Binder substitutions against a phage metallopeptidase domain-containing protein

Target sequence: MSRKNKLPPDTIGRFEALGIKWFLTQPYPYMVCCIDPQDDEQLAKMDQALDKWRDVGKPCQTGRATAYFTDDAYVAIVQIKRCKHWRAVIAHEITHIKNFIADDFGITWDKTNDEPEAYLVGALFTQIERAYEGLGYGKKS

Starting minibinder: KLKRKFSKRALKLMLKQAIKNLEKLIEMYENAPDDPQRRQQIIEIIIETIVVIIEIIQQLIEKQ

Co-folded model of the target and the binder:
């Protein structure tokens, strides 16, 4: 993950035009987009908005986080399949996302001063959980 | 340190959200008067937020 794919210019505008939801993290602003990799309609919108964003030829297992960049933002795309323990998958993907952020912001995580890292992890969990709840995860049918 | 140049639109969005986050962090600091260790922890997050804000403003100035 040391090298990231470049997304097309004006990714924010493309997402807004297609109704693709996203958020910025805190305290280090990173654009995050959360999708259901089993939702063909959502995948088609992502394909219309972006170029070479998929891991072509390999199915997404339970979860994946992939880092990109564009003129608009640093971008993480999160894909979590519906499953009983989807919140635990969020925690797993946060480990990857926080390190994408560290790479892009030139941060070395410091075990003796870990409050910024803890704040970031808490914000990521809250925002990603909300995104997947908005997709219906965790709701009774 | 930001390693990449961003558009003016993206920088303005990042700045708005960073300022809102800073306001929330200041409230958290003010609401912890009896816990000096907690206040110091919040200061560290505030400092990181200010560093990010400065980097965003530096890029905005470069686009003038």
């Amino acid at each position: 993950m040391s090298r990231k794919n470049k997304l097309p210019p004006d990714t924010i505008g493309r997402f807004e035009a297609l109704g693709i939801k996203w958020f910025l993290t805190q305290p280090y602003p990173y654009m995050v987009c959360c999708i259901d990799p089993q939702d063909d309609e959502q995948l088609a919108k992502m394909d219309q908005a972006l170029d070479k964003w998929r891991d072509v030829g390999k199915p997404c297992q339970t979860g994946r986080a992939t880092a990109y960049f564009t003129d608009d933002a640093y971008v993480a795309i999160v894909q979590i399949k519906r499953c009983k323990h989807w919140r635990a998958v969020i925690a797993h993907e946060i480990t990857h996302i926080k390190n994408f952020i560290a790479d892009d912001f030139g941060i070395t995580w410091d075990k003796t001063n870990d409050e910024p890292e803890a704040y970031l992890v808490g914000a990521l969990f809250t925002q990603i959980e909300r995104a997947y709840e908005g997709l219906g995860y965790g709701k009774k049918s | 340190k930001l390693k990449r140049k961003f558009s003016k639109r993206a920088l303005k969005l990042m700045l708005k959200q960073a300022i809102k986050n800073l306001e929330k962090l200041i409230e958290m600091y003010e609401n912890a008067p009896d816990d000096p260790q907690r206040r110091q922890q919040i200061i560290e997050i505030i400092i990181e937020t200010i560093v990010v804000i400065i980097e965003i403003i530096q890029q905005l100035i470069e686009k003038q």

All structures and binding outcomes here are computed predictions, and none has been tested experimentally.

Q: With the starting binder as the reference, what does L2I/R4E/Q17H do? In its N-terminal loop, Leu2 touches target Phe105 and Arg4 lies against target Phe69 and Tyr74. Gln17, in helix 1, meets target Leu24.

A: The mutant is predicted to be advantageous and becomes the reference. All these contacts persist, and Ile2 also reaches target Tyr74, perhaps covering more aromatic surface.

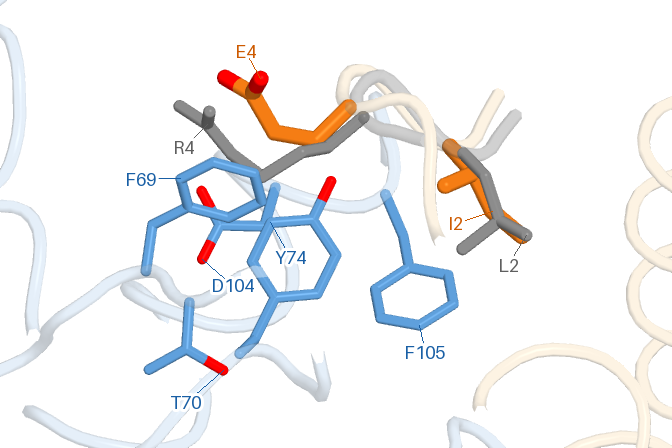
R4E and L2I near target Phe69, Tyr74 and Phe105, with old side chains gray, new ones orange and target residues blue. In every panel, a dashed line is a polar contact in that particular model; the description keeps to bonds found in a majority of the models.

Q: What about K3H/H17V/E48M? Lys3 hydrogen-bonds to target Tyr74, Asp103 and Asp104, His17 touches target Leu24, and Glu48 in helix 2 hydrogen-bonds to target Tyr28.

A: This is predicted to be severely damaging. No reliable binding arrangement emerges, so the cause is unclear.

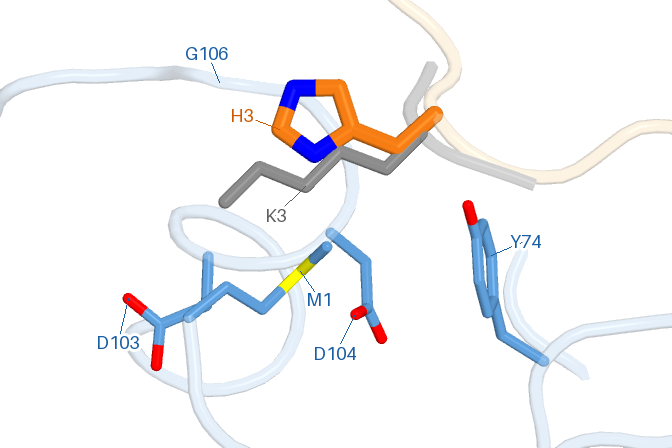
K3H beside target Tyr74, Asp103 and Asp104.

Q: How does E4G/L13Y/E44Y fare? Glu4 rests on target Phe69 and Tyr74, Leu13 (helix 1) on target Leu24, and Glu44 (helix 2) on target Asn113 and Glu115.

A: It is predicted to be tolerated, and the reference stands. Gly4 trades the aromatic contacts for a backbone bond to target Asp104, Tyr13 meets target Ile12 and Trp22, and Tyr44 keeps the same neighbors. Gains and losses may cancel.

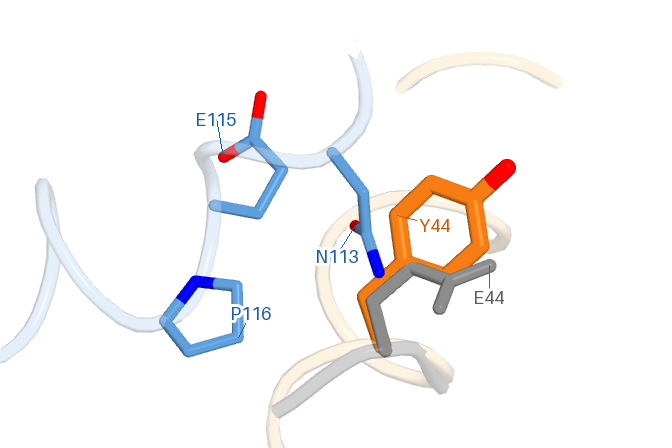
E44Y with target Asn113, Glu115 and Pro116.

Q: And Q41R/I45S, in helix 2? Gln41 hydrogen-bonds to target Glu115, and Ile45 sits against target Glu115 and Tyr119.

A: The pair is predicted to be highly damaging, with no dependable placement of the binder. Arginine could pair with glutamate, but serine may leave the tyrosine poorly covered.

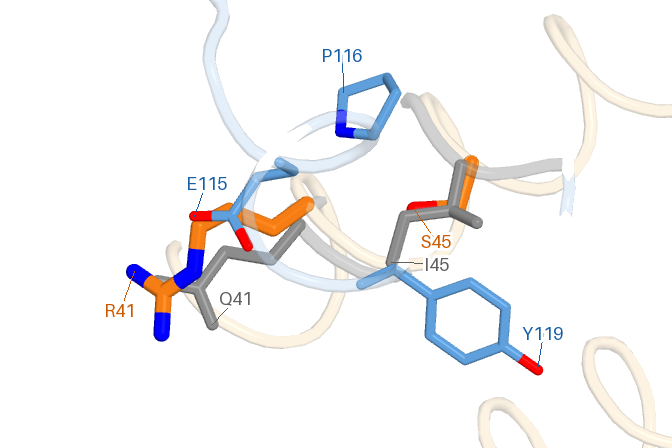
Q41R and I45S overlaid on the reference pose, near target Glu115 and Tyr119.

Q: What follows from E4K/M14I? Glu4 contacts target Phe69 and Tyr74, and Met14 in helix 1 contacts target Pro29.

A: The change is predicted to be damaging. Both positions keep their partners, so contacts do not explain it, though the charge reversal may matter.

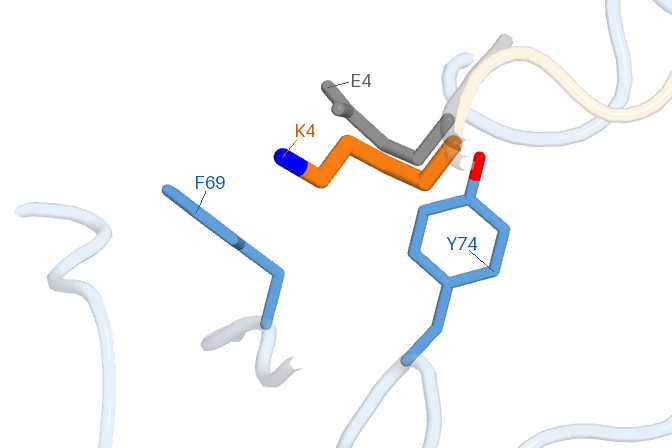
E4K next to target Phe69 and Tyr74.

Q: What does A18S/E44D do? Ala18 in helix 1 has no lasting target contact, while Glu44 leans on target Asn113 and Glu115.

A: This mutant, predicted to be advantageous, becomes the reference. Ser18 grazes target Pro29, Asp44 only brushes its neighbors, and binder His17 gains a hydrogen bond to the backbone of target Thr25. A shorter acid may ease repulsion from target Glu115.

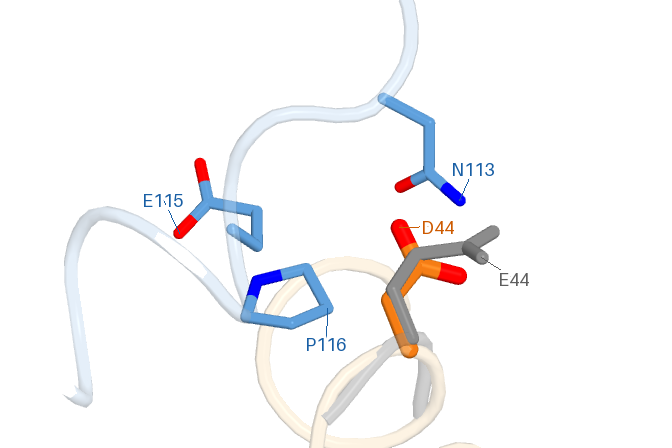
E44D beside target Asn113, Glu115 and Pro116.

Q: How about K5N/A10V/K24E/T49V? Lys5 (loop) and Lys24 (helix 1) lack steady target contacts. Ala10 (helix 1) touches target Asp72, and Thr49 (helix 2) skims target Pro27.

A: The set is predicted to be advantageous and is carried forward. Asn5 hydrogen-bonds to target Tyr74, and Glu24 grazes target Gln26. Val10 settles on target Ala73 and Val49 on target Pro27, plausibly because valine suits these small nonpolar surfaces.

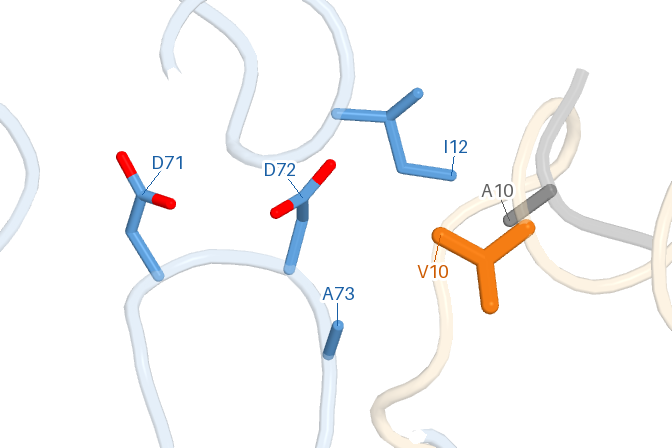
A10V among target Ile12, Asp72 and Ala73.

Q: What happens with I2L/V10A/L13I/H17Q? Ile2, Val10 and Leu13 touch target Phe105, Ala73 and Ile12, respectively. His17 hydrogen-bonds to the backbone of target Leu24 and Thr25.

A: The effect is predicted to be severely damaging, and the binder's position becomes uncertain. Three substitutions restore starting residues, possibly undoing earlier gains, but Ile13 could also be responsible.

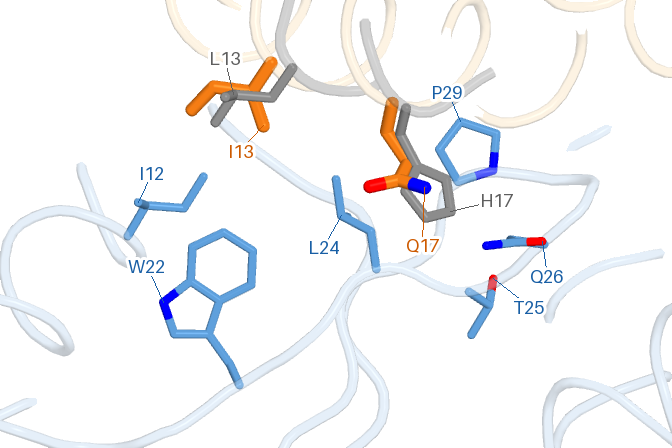
H17Q and L13I near target Ile12, Trp22, Leu24 and Thr25.

Q: What about I2A/S18F/D44L? Ile2 rests on target Phe105, Ser18 grazes target Pro29, and Asp44 brushes target Asn113, Glu115 and Pro116.

A: It is predicted to be very damaging. The binder shifts: Phe18 meets target Tyr28, Pro29 and Phe105, Leu44 meets target Glu115, and both Ala2 and Lys1 lose hold of target Phe105. The bulky ring may displace the binder's loop.

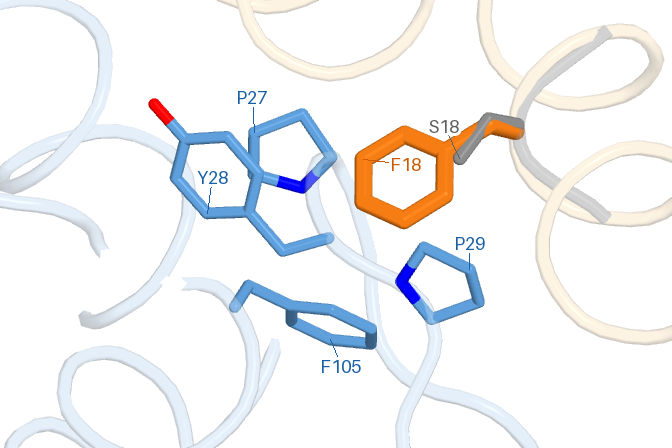
S18F near target Tyr28, Pro29 and Phe105, with the reference overlaid on the mutant's pose.

Q: How does K3R/S7R/M14F fare? Lys3 forms a salt bridge with target Asp104, Ser7 in the loop hydrogen-bonds to target Asp72, and Met14 touches target Pro29 and Phe105.

A: Together these are predicted to be strongly damaging. Arg7 gains a salt bridge to target Asp72 and Phe14 reaches target Leu24, but positions 3, 5 and 7 lose their hydrogen bonds. The larger side chains may unseat the loop.

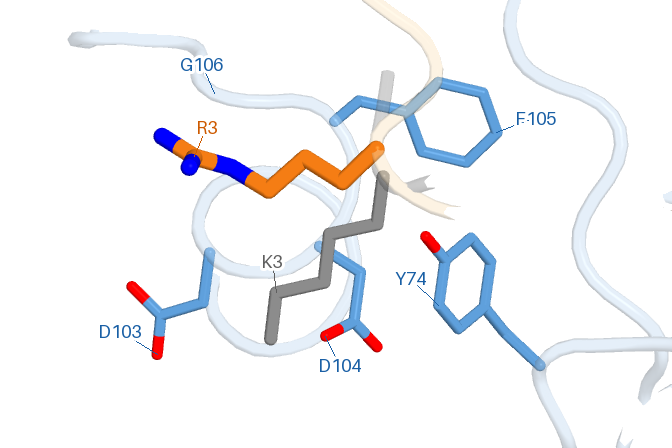
K3R beside target Tyr74, Asp103 and Asp104.

Q: And F6L/M14I/E48V? Phe6 in the loop lies on target Ala73 and Tyr74, and Met14 on target Pro29 and Phe105. Glu48 hydrogen-bonds to target Tyr28 and touches target Pro116.

A: The mutant is predicted to be advantageous and takes over as the reference. Leu6 keeps target Tyr74, Ile14 spans target Leu24 and Pro29, and Val48 nestles among target Pro27, Tyr28 and Pro116. These rings may prefer a compact nonpolar partner to a charge. M14I also appeared in the damaging E4K/M14I, which casts suspicion on Lys4.

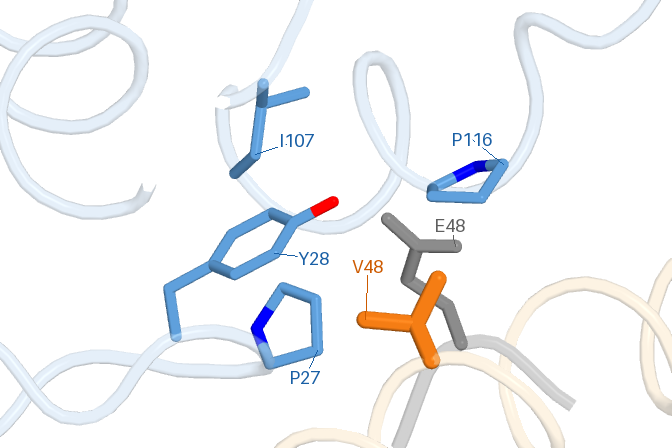
E48V with target Pro27, Tyr28 and Pro116.

Q: What does K1I/E4D/R9G/L13V do? Lys1 bonds through its backbone to target Phe105, and Glu4 contacts target Phe69 and Tyr74. In helix 1, Arg9 forms salt bridges with target Asp10 and Glu16, and Leu13 touches target Ile12, Trp22 and Leu24.

A: It is predicted to be severely damaging. Ile1 keeps the backbone bond, but Asp4 and Gly9 have no steady partners, and Val13 reaches only target Ile12. Lost charge pairing and thinner packing probably contribute.

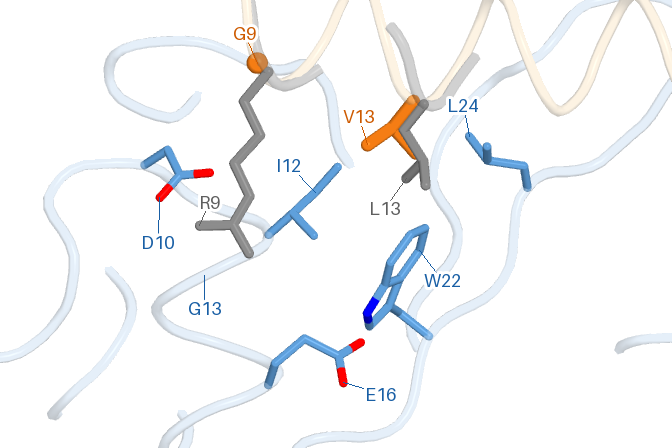
L13V and R9G near target Asp10, Ile12, Glu16 and Trp22.

Q: What comes of K1G/E4R/V48I? Lys1 and Glu4 make backbone hydrogen bonds to target Phe105 and Tyr74, respectively, and Val48 touches target Pro27, Tyr28 and Pro116.

A: The combination is predicted to be highly damaging. Gly1 and Ile48 keep their contacts, but Arg4 loses its bond, and binder Ser7 loses one to target Asp72. A positive charge at position 4 again looks unfavorable, though it is not isolated.

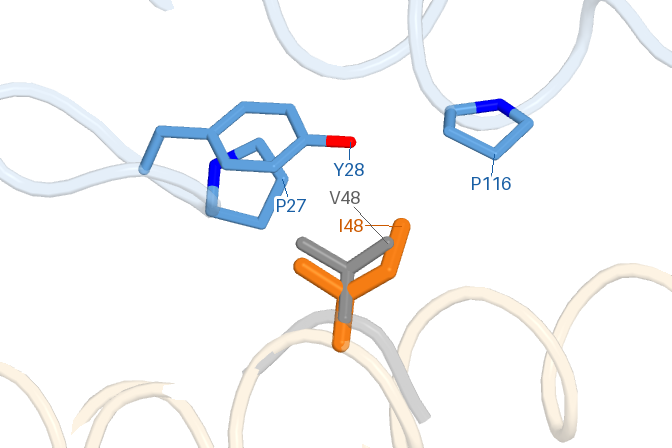
V48I among target Pro27, Tyr28 and Pro116.

Q: How about E4F/N21I/I45Y? Glu4 lies on target Phe69 and Tyr74. Asn21 in helix 1 hydrogen-bonds to target Tyr119, which Ile45 also touches.

A: This mutant is predicted to be very damaging and cannot be placed with confidence. Isoleucine cannot make asparagine's side-chain hydrogen bond, and Tyr45 may crowd the same spot.

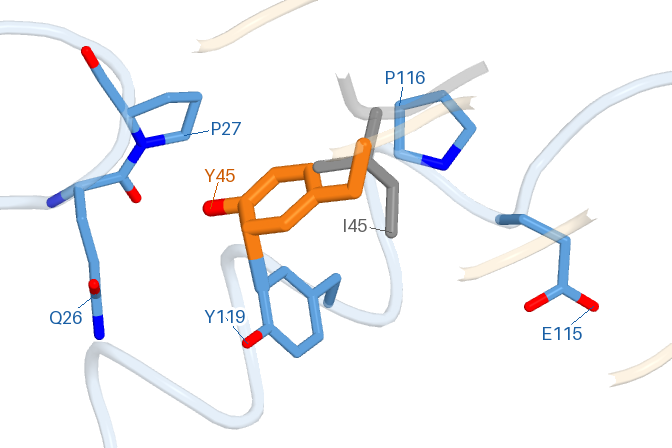
I45Y near target Glu115, Pro116 and Tyr119.

Q: What happens with N5M/L6I/V52R? Asn5 skims target Phe69, Leu6 rests on target Tyr74, and Val52 in helix 2 contacts target Tyr28, Pro29 and Phe105.

A: These substitutions are predicted to be severely damaging, leaving no trustworthy model of the complex. A long, charged arginine probably fits badly among those nonpolar rings.

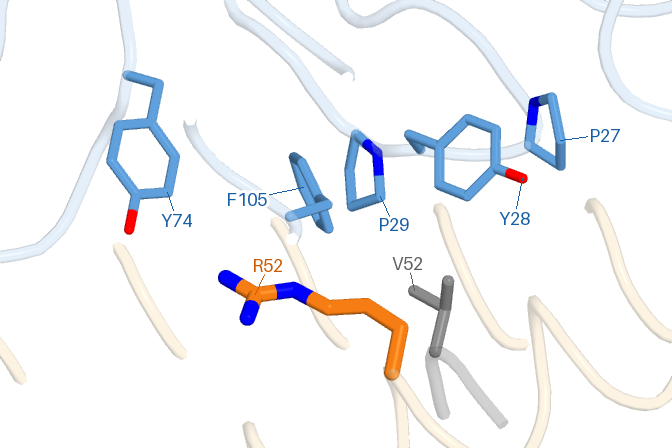
V52R beside target Tyr28, Pro29 and Phe105.

Q: How does K1G/V10F/I45V fare? Lys1 bonds to the backbone of target Phe105, Val10 touches target Ile12 and Ala73, and Ile45 touches target Glu115 and Tyr119.

A: It is predicted to be damaging. Gly1 adds a bond to target Gly106, Val45 adds target Pro27, and Phe10 reaches target Met31, Ala73 and Tyr74. Binder His17 and Asp44 lose contacts, so the larger ring may nudge the helices.

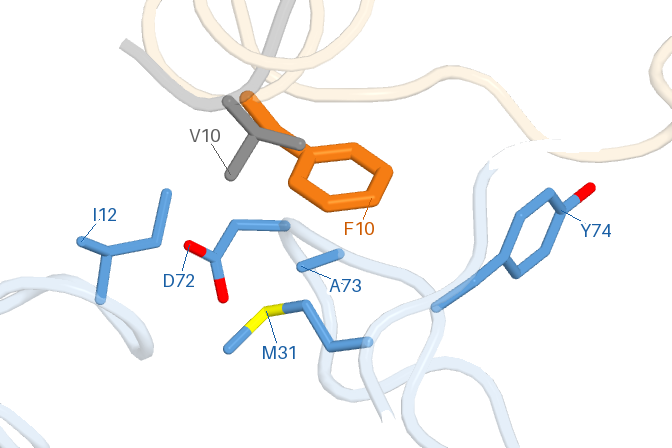
V10F with target Met31, Ala73 and Tyr74.

Q: Which design is best overall?

A: The reference produced by F6L/M14I/E48V is predicted to bind far better than the start. It also carries L2I/R4E/Q17H, A18S/E44D and K5N/A10V/K24E/T49V.

Final sequence: KIKENLSKRVLKLILKHSIKNLEELIEMYENAPDDPQRRQQIIDIIIVVIVVIIEIIQQLIEKQ

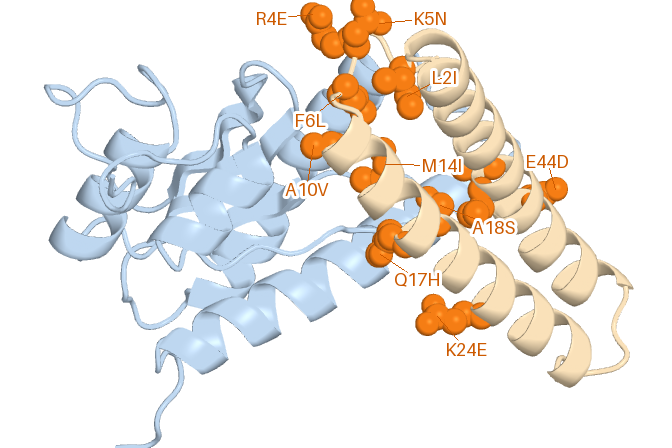
The final complex, with the target pale blue, the binder pale orange and side chains that differ from the start as orange spheres.

Q: What does this target want from a binder?

A: Every mutant combines substitutions, so individual preferences are inferences. The predictions favor a loop whose backbone bonds to target Phe105, Asp104, Tyr74 and Asp72, with Ile2 on the phenylalanine, Glu4 and Leu6 on the tyrosine, and a small polar Ser7.

In helix 1, they favor a positive Arg9 facing target Asp10 and Glu16, and nonpolar Val10, Leu13 and Ile14 across target Ile12, Trp22, Leu24 and Pro29. His17 and Asn21 supply hydrogen bonds to target Thr25 and Tyr119. In helix 2, they favor Ile45 against target Tyr119 and compact valines at 48, 49 and 52 around target Pro27, Tyr28 and Pro29.

The predictions argue against positive charge at binder positions 4 and 52, bulky residues at 7, 10 and 18, stripping the side chain from 9, and replacing Ile45.